A minibinder against the hydrogenase-1 expression protein HyaE

The starting design is a 66-residue minibinder that lays its first helix across its target, the hydrogenase-1 expression protein HyaE from Rhodobacterales. All structures and effects on binding described here are inferred by computation, not observed in experiments.

Target sequence: MTHPLVTRLTEEFGFPAFDDRVAFDAWRDRPGVQVAFVPGDAARNLETPDVAVILPELHMTFQRAFVVCVVGDGIERELRNETGVLKTPSLIFFRDGICLGGIARVRDWDDYMARIPRFLAARPAAEAPAVPTPAA

Starting binder sequence: STETDILAFIYKVKFQYRIQAKKVKKSKSKEDKINLIKEFIQLAIIALIRLIIKLIENEIKKKLSQ

At one end of that helix, binder Thr4, Leu7 and Ala8 rest against the target helix bearing Leu5 and Arg8. In the middle, binder Tyr11 and Phe15 cover a largely nonpolar surface that includes target Val53, Ile54, Val106 and Trp109, and binder Ile19 also meets that tryptophan. Binder Lys12, Lys14 and Lys22 form salt bridges with target Glu57, Asp50 and Asp108, respectively, while Lys54 reaches from the binder's second helix to target Glu12.

Each candidate is made by mutating the baseline, meaning the best binder so far, and is compared with it.

1. Phe15 to Tyr adds a hydroxyl to the ring that sits against target Ile54, Val106 and Trp109. The result is a predicted gain, and the candidate becomes the baseline. Tyrosine keeps those contacts and hydrogen bonds to the backbone of target Arg107 and Trp109, although binder Ile19 loses its packing on the tryptophan. In this setting, the benefit may come from satisfying polar backbone groups while preserving the aromatic fit.

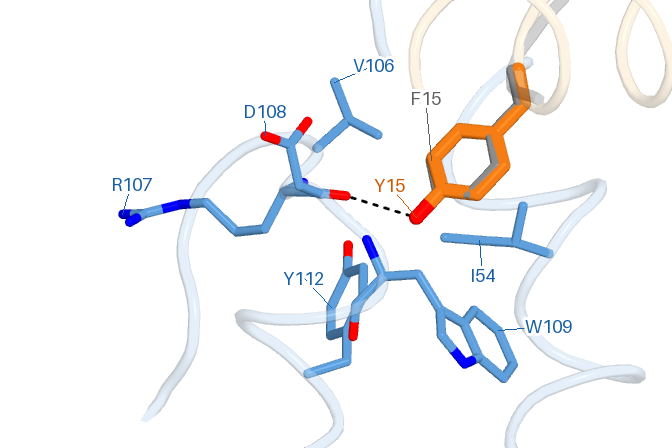
Phe15 to Tyr, with the old side chain in gray, the new one in orange, and target residues including Ile54, Val106, Arg107 and Trp109 in blue. The close-ups each come from a single predicted structure, whose polar contacts are dashed; the discussion ignores those that don't recur across predictions.

2. Asp5 to Ile removes a negative charge lying near another, on target Glu12. This candidate is inferior by the score and is set aside. Isoleucine finds no lasting partner on the target. Any relief of repulsion may be outweighed by exposing a nonpolar group, or by losing an acidic residue near the start of a helix, where negative charge is generally stabilizing.

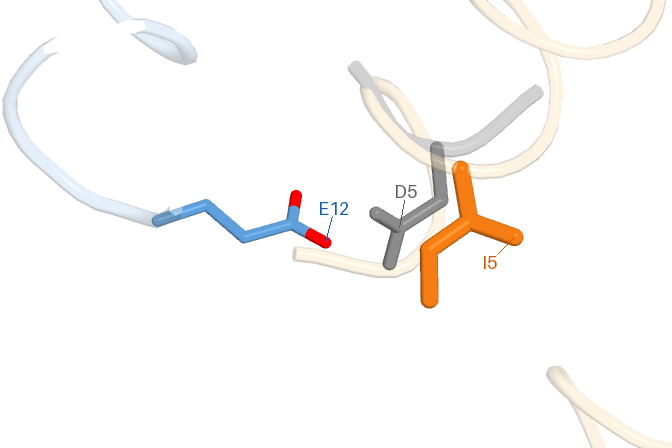
Binder Asp5 to Ile, shown with target Glu12.

3. Ile19 to Asn puts a small amide in place of a side chain that now only grazes target Trp109. A predicted gain follows, and the mutation is kept. The asparagine lies against target Asp108 and hydrogen bonds to the backbone of Trp109, while binder Lys23 gains a salt bridge to target Asp110. This acidic edge, with its accessible backbone, seems better served by a polar group.

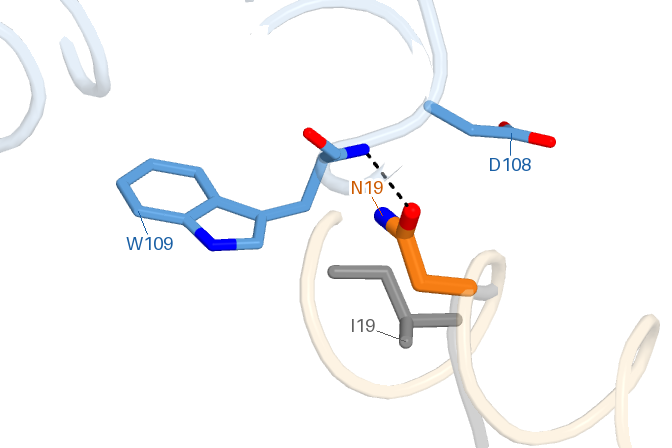
Binder Ile19 to Asn beside target Asp108 and Trp109.

4. Lys14 to Arg and Lys22 to Asn alter two salt-bridging residues, the first paired with target Asp50 and the second both paired with and resting on target Asp108. The score is essentially unchanged, so the baseline stays. Arginine preserves the first bridge, asparagine replaces the second with a hydrogen bond, and binder Leu7 picks up target Pro4. These may be equivalent exchanges, although opposing effects could also cancel.

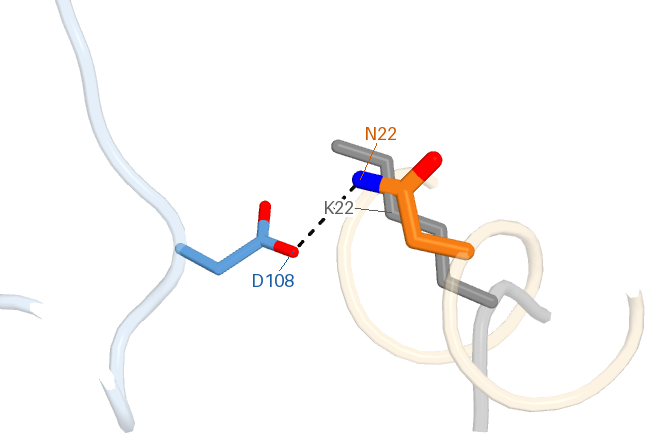
Binder Lys22 to Asn with target Asp108.

5. Thr4 to Val changes a residue lying against target Arg8, and Lys12 to Leu replaces the salt-bridge partner of target Glu57. The pair is superior by the score, and both mutations are carried forward. Valine touches target Pro4 as well as Arg8, and leucine settles against target Val53 and Glu57. Broader nonpolar contact plausibly repays the lost lysine bridge, but neither mutation can be credited alone.

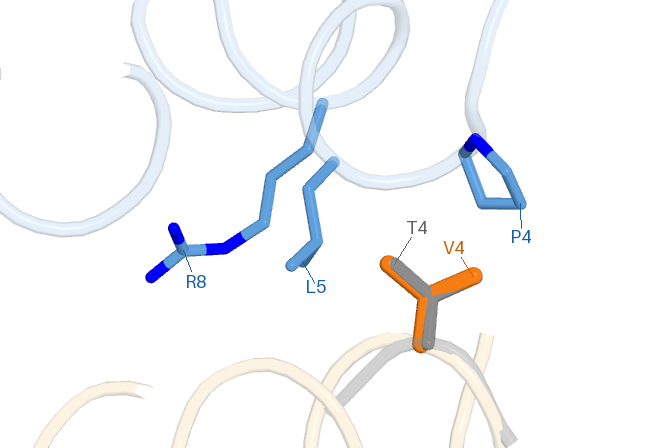
Binder Thr4 to Val near target Pro4, Leu5 and Arg8.

6. Leu7 to Glu introduces a charge where the binder meets target Leu5. No real change is predicted, and the mutation is not kept. Glutamate still touches that leucine, perhaps through its methylene groups, which would leave its charged tip free to face water. The bridge from binder Lys14 to target Asp50 disappears without evident cost.

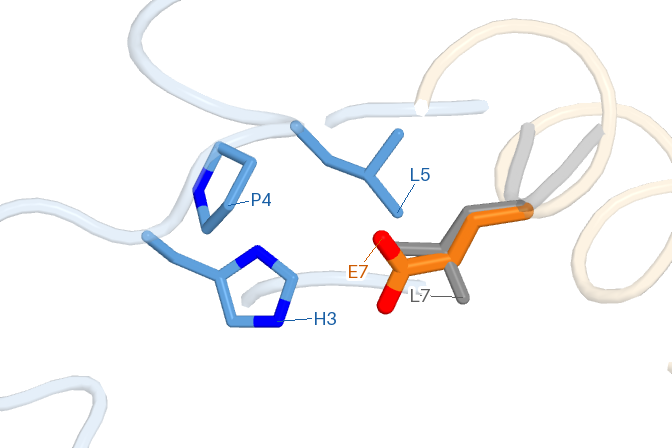
Binder Leu7 to Glu with target His3, Pro4 and Leu5.

7. Lys23 to Arg exchanges the positive group paired with target Asp110 for a bulkier one. The candidate scores level with the baseline, which stands. Arginine only brushes the aspartate, binder Asn19 shifts its packing from target Asp108 to Trp109, and binder Leu12 leaves target Val53. A positive charge near this acidic patch may suffice without a steady bridge.

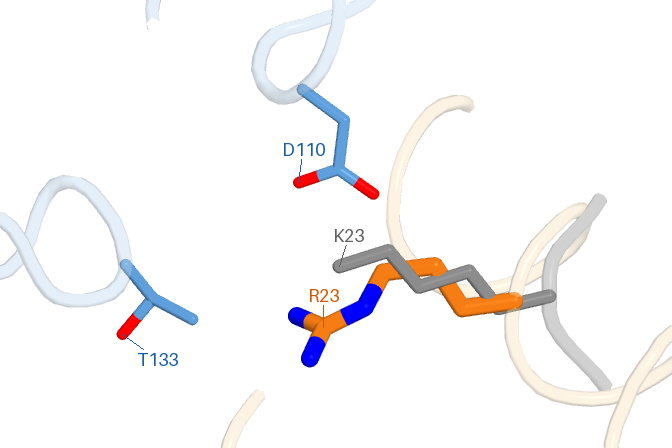
Binder Lys23 to Arg, shown with target Asp110 and Thr133.

8. Tyr11 to Asn removes a ring that spans target Leu5, Pro49, Asp50 and Val53. Neither gain nor loss is predicted, and tyrosine stays. Asparagine reaches only target Leu5 and Val53. Binder Leu12 also loses target Val53, and binder Lys14 loses its bridge. Despite its broad footprint, the ring apparently contributes little that a smaller residue cannot.

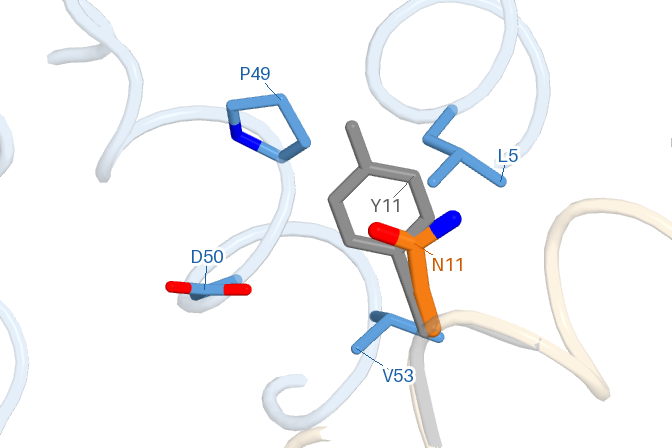
Binder Tyr11 to Asn opposite target Leu5, Pro49, Asp50 and Val53.

9. Leu7 to Ile alters the contact with target Leu5, while Tyr15 to Leu replaces the residue that covers target Ile54, Val106 and Trp109 and bonds to the nearby backbone. The outcome is a predicted loss, and both are dropped. Binder Ile7 keeps its partner, but Leu15 retains only target Ile54 and makes no hydrogen bonds. Binder Leu12 and Asn19 also lose their packing on target Val53 and Asp108, respectively. The missing ring is the likelier cause, though this pair does not isolate it.

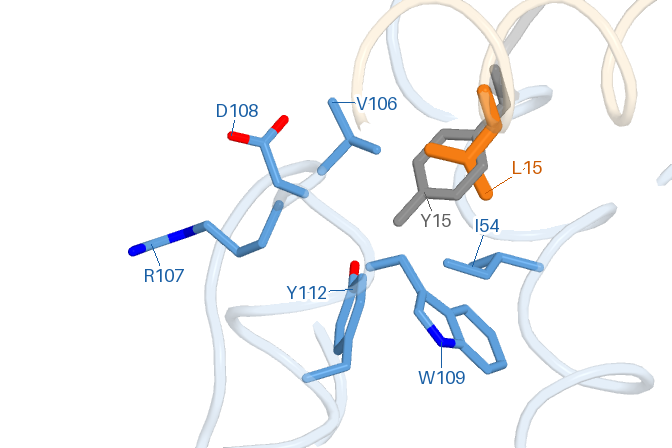
Binder Tyr15 to Leu among target Ile54, Val106, Arg107 and Trp109.

10. Lys23 to Asn shortens and neutralizes the partner of target Asp110. By the score the candidate is inferior, so lysine remains. Asparagine hardly reaches the aspartate. Because arginine also gives up the bridge yet holds level, the loss of positive charge is a better explanation than the loss of the bridge itself.

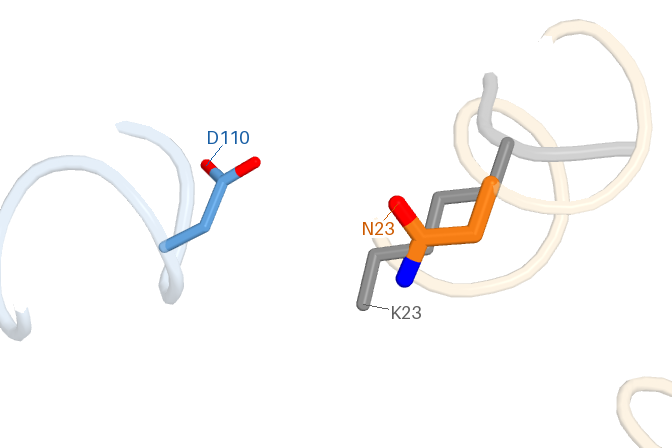
Binder Lys23 to Asn with target Asp110.

11. Leu7 to Val trims the side chain resting on target Leu5. The prediction is about the same, and the baseline is retained. Valine maintains the contact, while binder Lys14 again parts from target Asp50. The full length of leucine seems unnecessary here.

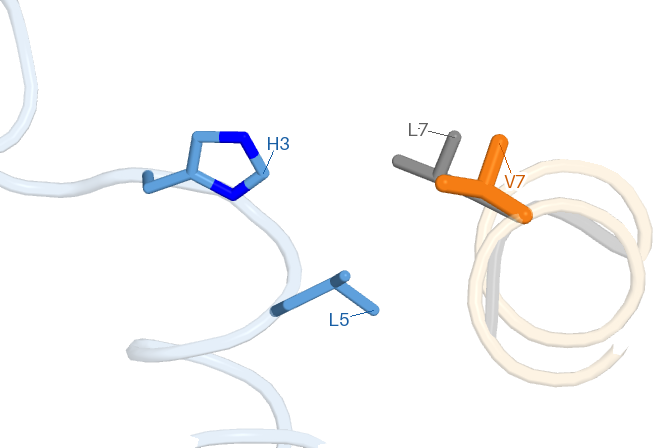
Binder Leu7 to Val beside target His3 and Leu5.

12. Asp5 to Phe changes a residue with no stable target contact, and Arg50 to Lys changes a second-helix residue that forms a salt bridge with target Glu57 in this baseline. The predicted loss is large, and neither is kept. Neither new side chain holds on to the target. Lysine may lack the reach and the broad hydrogen-bonding group of arginine, while phenylalanine may repeat the penalty seen with isoleucine at binder position 5. Their shares cannot be separated.

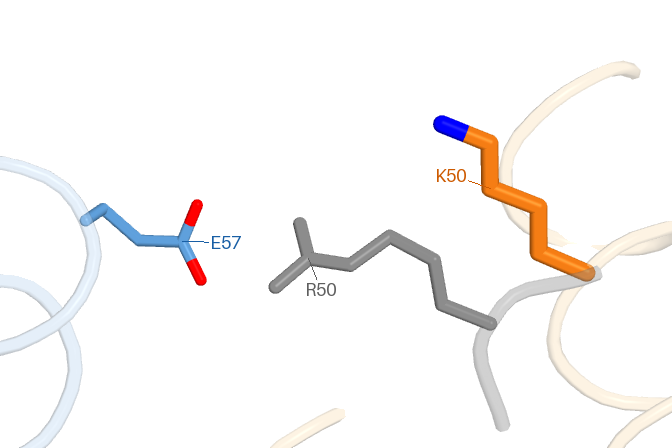
Binder Arg50 to Lys with target Glu57.

13. Tyr11 to Thr places a short, branched residue where the ring meets target Leu5, Pro49, Asp50 and Val53. The candidate is comparable to the baseline and does not replace it. Threonine keeps target Leu5 and Val53, and the bridge from binder Lys14 lapses. As with asparagine, partial coverage appears sufficient.

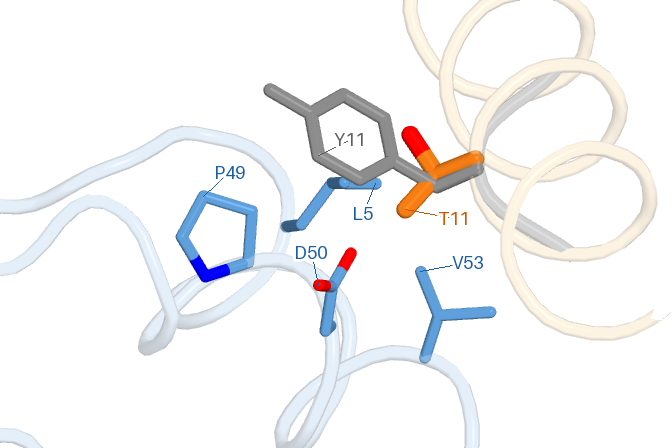
Binder Tyr11 to Thr near target Leu5, Pro49, Asp50 and Val53.

14. Tyr11 to Leu offers the same target patch a purely aliphatic side chain. The score shows no clear movement, leaving the baseline in place. Leucine touches target Pro49 and Val53, and binder Lys14 again loses its bridge. Target Val53 is the one partner shared by every residue tried here, so the others may be optional.

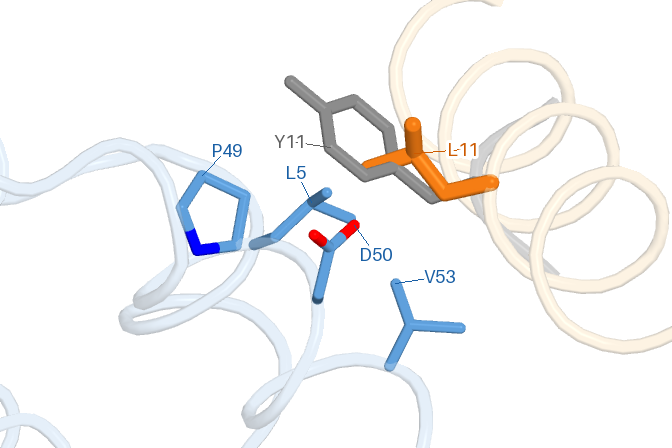
Binder Tyr11 to Leu with target Leu5, Pro49, Asp50 and Val53.

15. Leu7 to Glu, next to target Leu5, is combined with Tyr15 to Phe, which removes the hydroxyl bonded to the backbone of target Arg107 and Trp109. The predicted effect is neutral, and neither is adopted. Glutamate keeps its neighbor, and phenylalanine still covers target Ile54, Val106 and Trp109 without the hydrogen bonds. Set beside candidate 9, this suggests that the ring matters more than its hydroxyl.

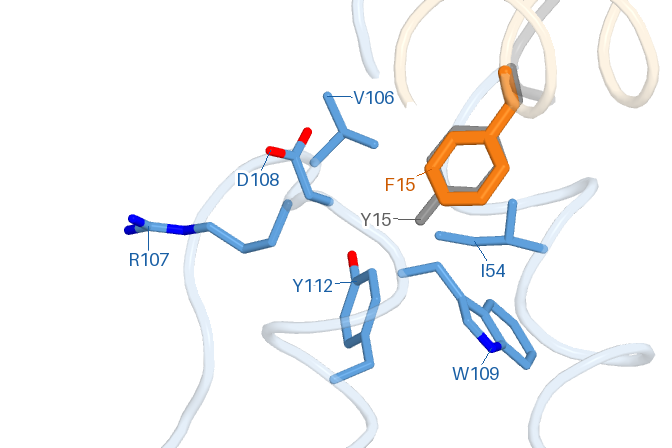
Binder Tyr15 to Phe among target Ile54, Val106, Arg107 and Trp109.

16. Tyr15 to Phe removes the same backbone-bonding hydroxyl, now alongside Val24 to Ile at a position with no regular target partner. This candidate roughly ties with the baseline, which is kept. The ring holds its nonpolar contacts, and binder Ile24 makes no steady ones. The contacts do not explain why the hydroxyl helps in candidate 1 yet seems dispensable in this later background.

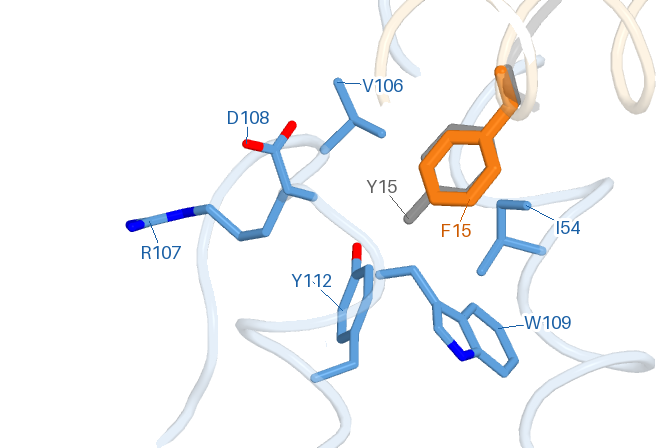
Binder Tyr15 to Phe, shown with target Ile54, Val106 through Trp109, and Tyr112.

17. Lys14 to Gly deletes the side chain that pairs with target Asp50. There is no appreciable predicted change, and lysine is retained. Glycine makes no persistent target contact, in keeping with the earlier candidates that shed this bridge at no apparent cost. Surface salt bridges often contribute little because water solvates the separated charges well, and that may apply here.

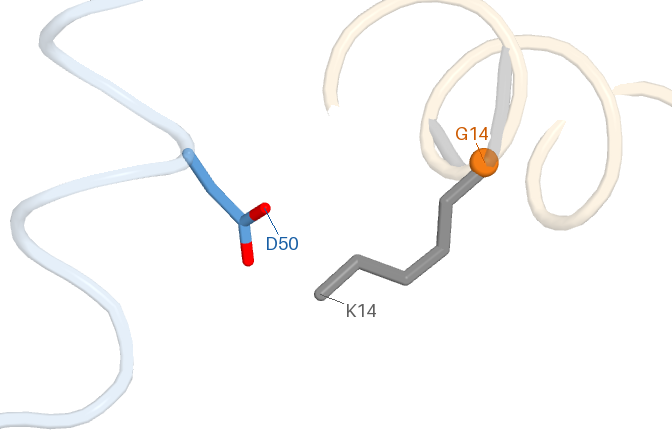
Binder Lys14 to Gly with target Asp50.

18. Leu12 to His replaces a residue lying on target Val53 and Glu57, and Lys54 to Asn replaces one that rests against target Glu12 in a salt bridge. Together they give a predicted loss and are discarded. Histidine keeps only target Glu57, and asparagine has no steady partner. Reduced nonpolar packing, the missing charge pair, or both could be responsible.

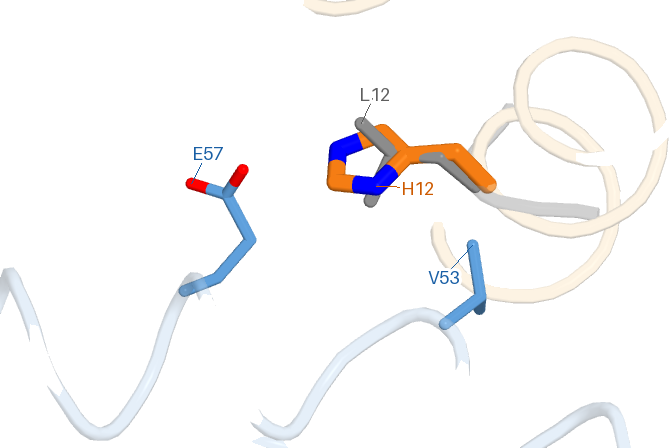
Binder Leu12 to His beside target Val53 and Glu57.

19. Leu7 to Met sets a longer, more flexible side chain at the contact with target Leu5. The candidate is on a par with the baseline and is not taken forward. Methionine preserves the contact, while the bridge from binder Lys14 is lost. Side chains of quite different shapes can apparently serve at this position.

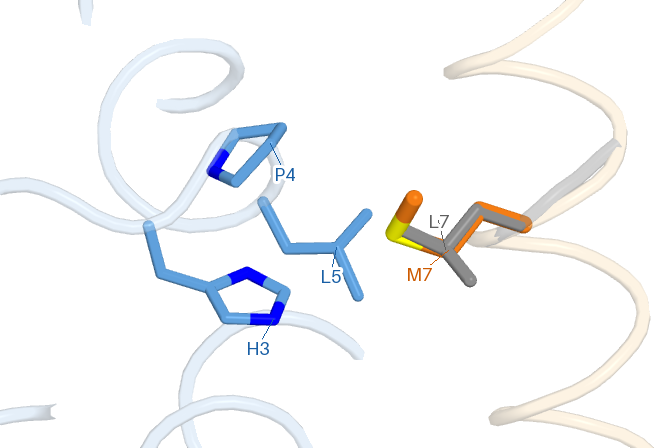
Binder Leu7 to Met near target His3, Pro4 and Leu5.

The best design overall is candidate 5, which carries Thr4 to Val, Lys12 to Leu, Phe15 to Tyr and Ile19 to Asn. It is far superior to the starting design by the score, and its interface is predicted with confidence.

Final binder sequence: STEVDILAFIYLVKYQYRNQAKKVKKSKSKEDKINLIKEFIQLAIIALIRLIIKLIENEIKKKLSQ

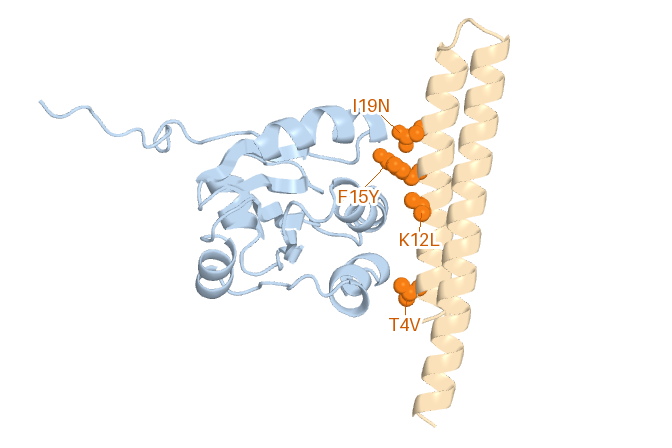
The final complex, with the target in pale blue, the binder in pale orange, and side chains that differ from the start as orange spheres.

Against HyaE, the predictions favor a helix with an aromatic ring at binder position 15, covering target Ile54, Val106 and Trp109. Tyrosine adds backbone hydrogen bonds, although phenylalanine does about as well in the later combinations. Along the acidic edge at target Asp108 and Asp110, they favor asparagine at binder position 19 and a positive charge at 23. Binder Val4 and Leu12 are favored as a pair, extending nonpolar contact to target Pro4 and Val53. Binder Arg50 and Lys54 appear worth keeping opposite target Glu57 and Glu12, though each is tested only alongside another mutation.

Binder positions 7, 11 and 14 tolerate varied side chains. The predictions argue against a bulky nonpolar residue at binder position 5, a short neutral one at 23 and, most likely, the loss of the ring at 15.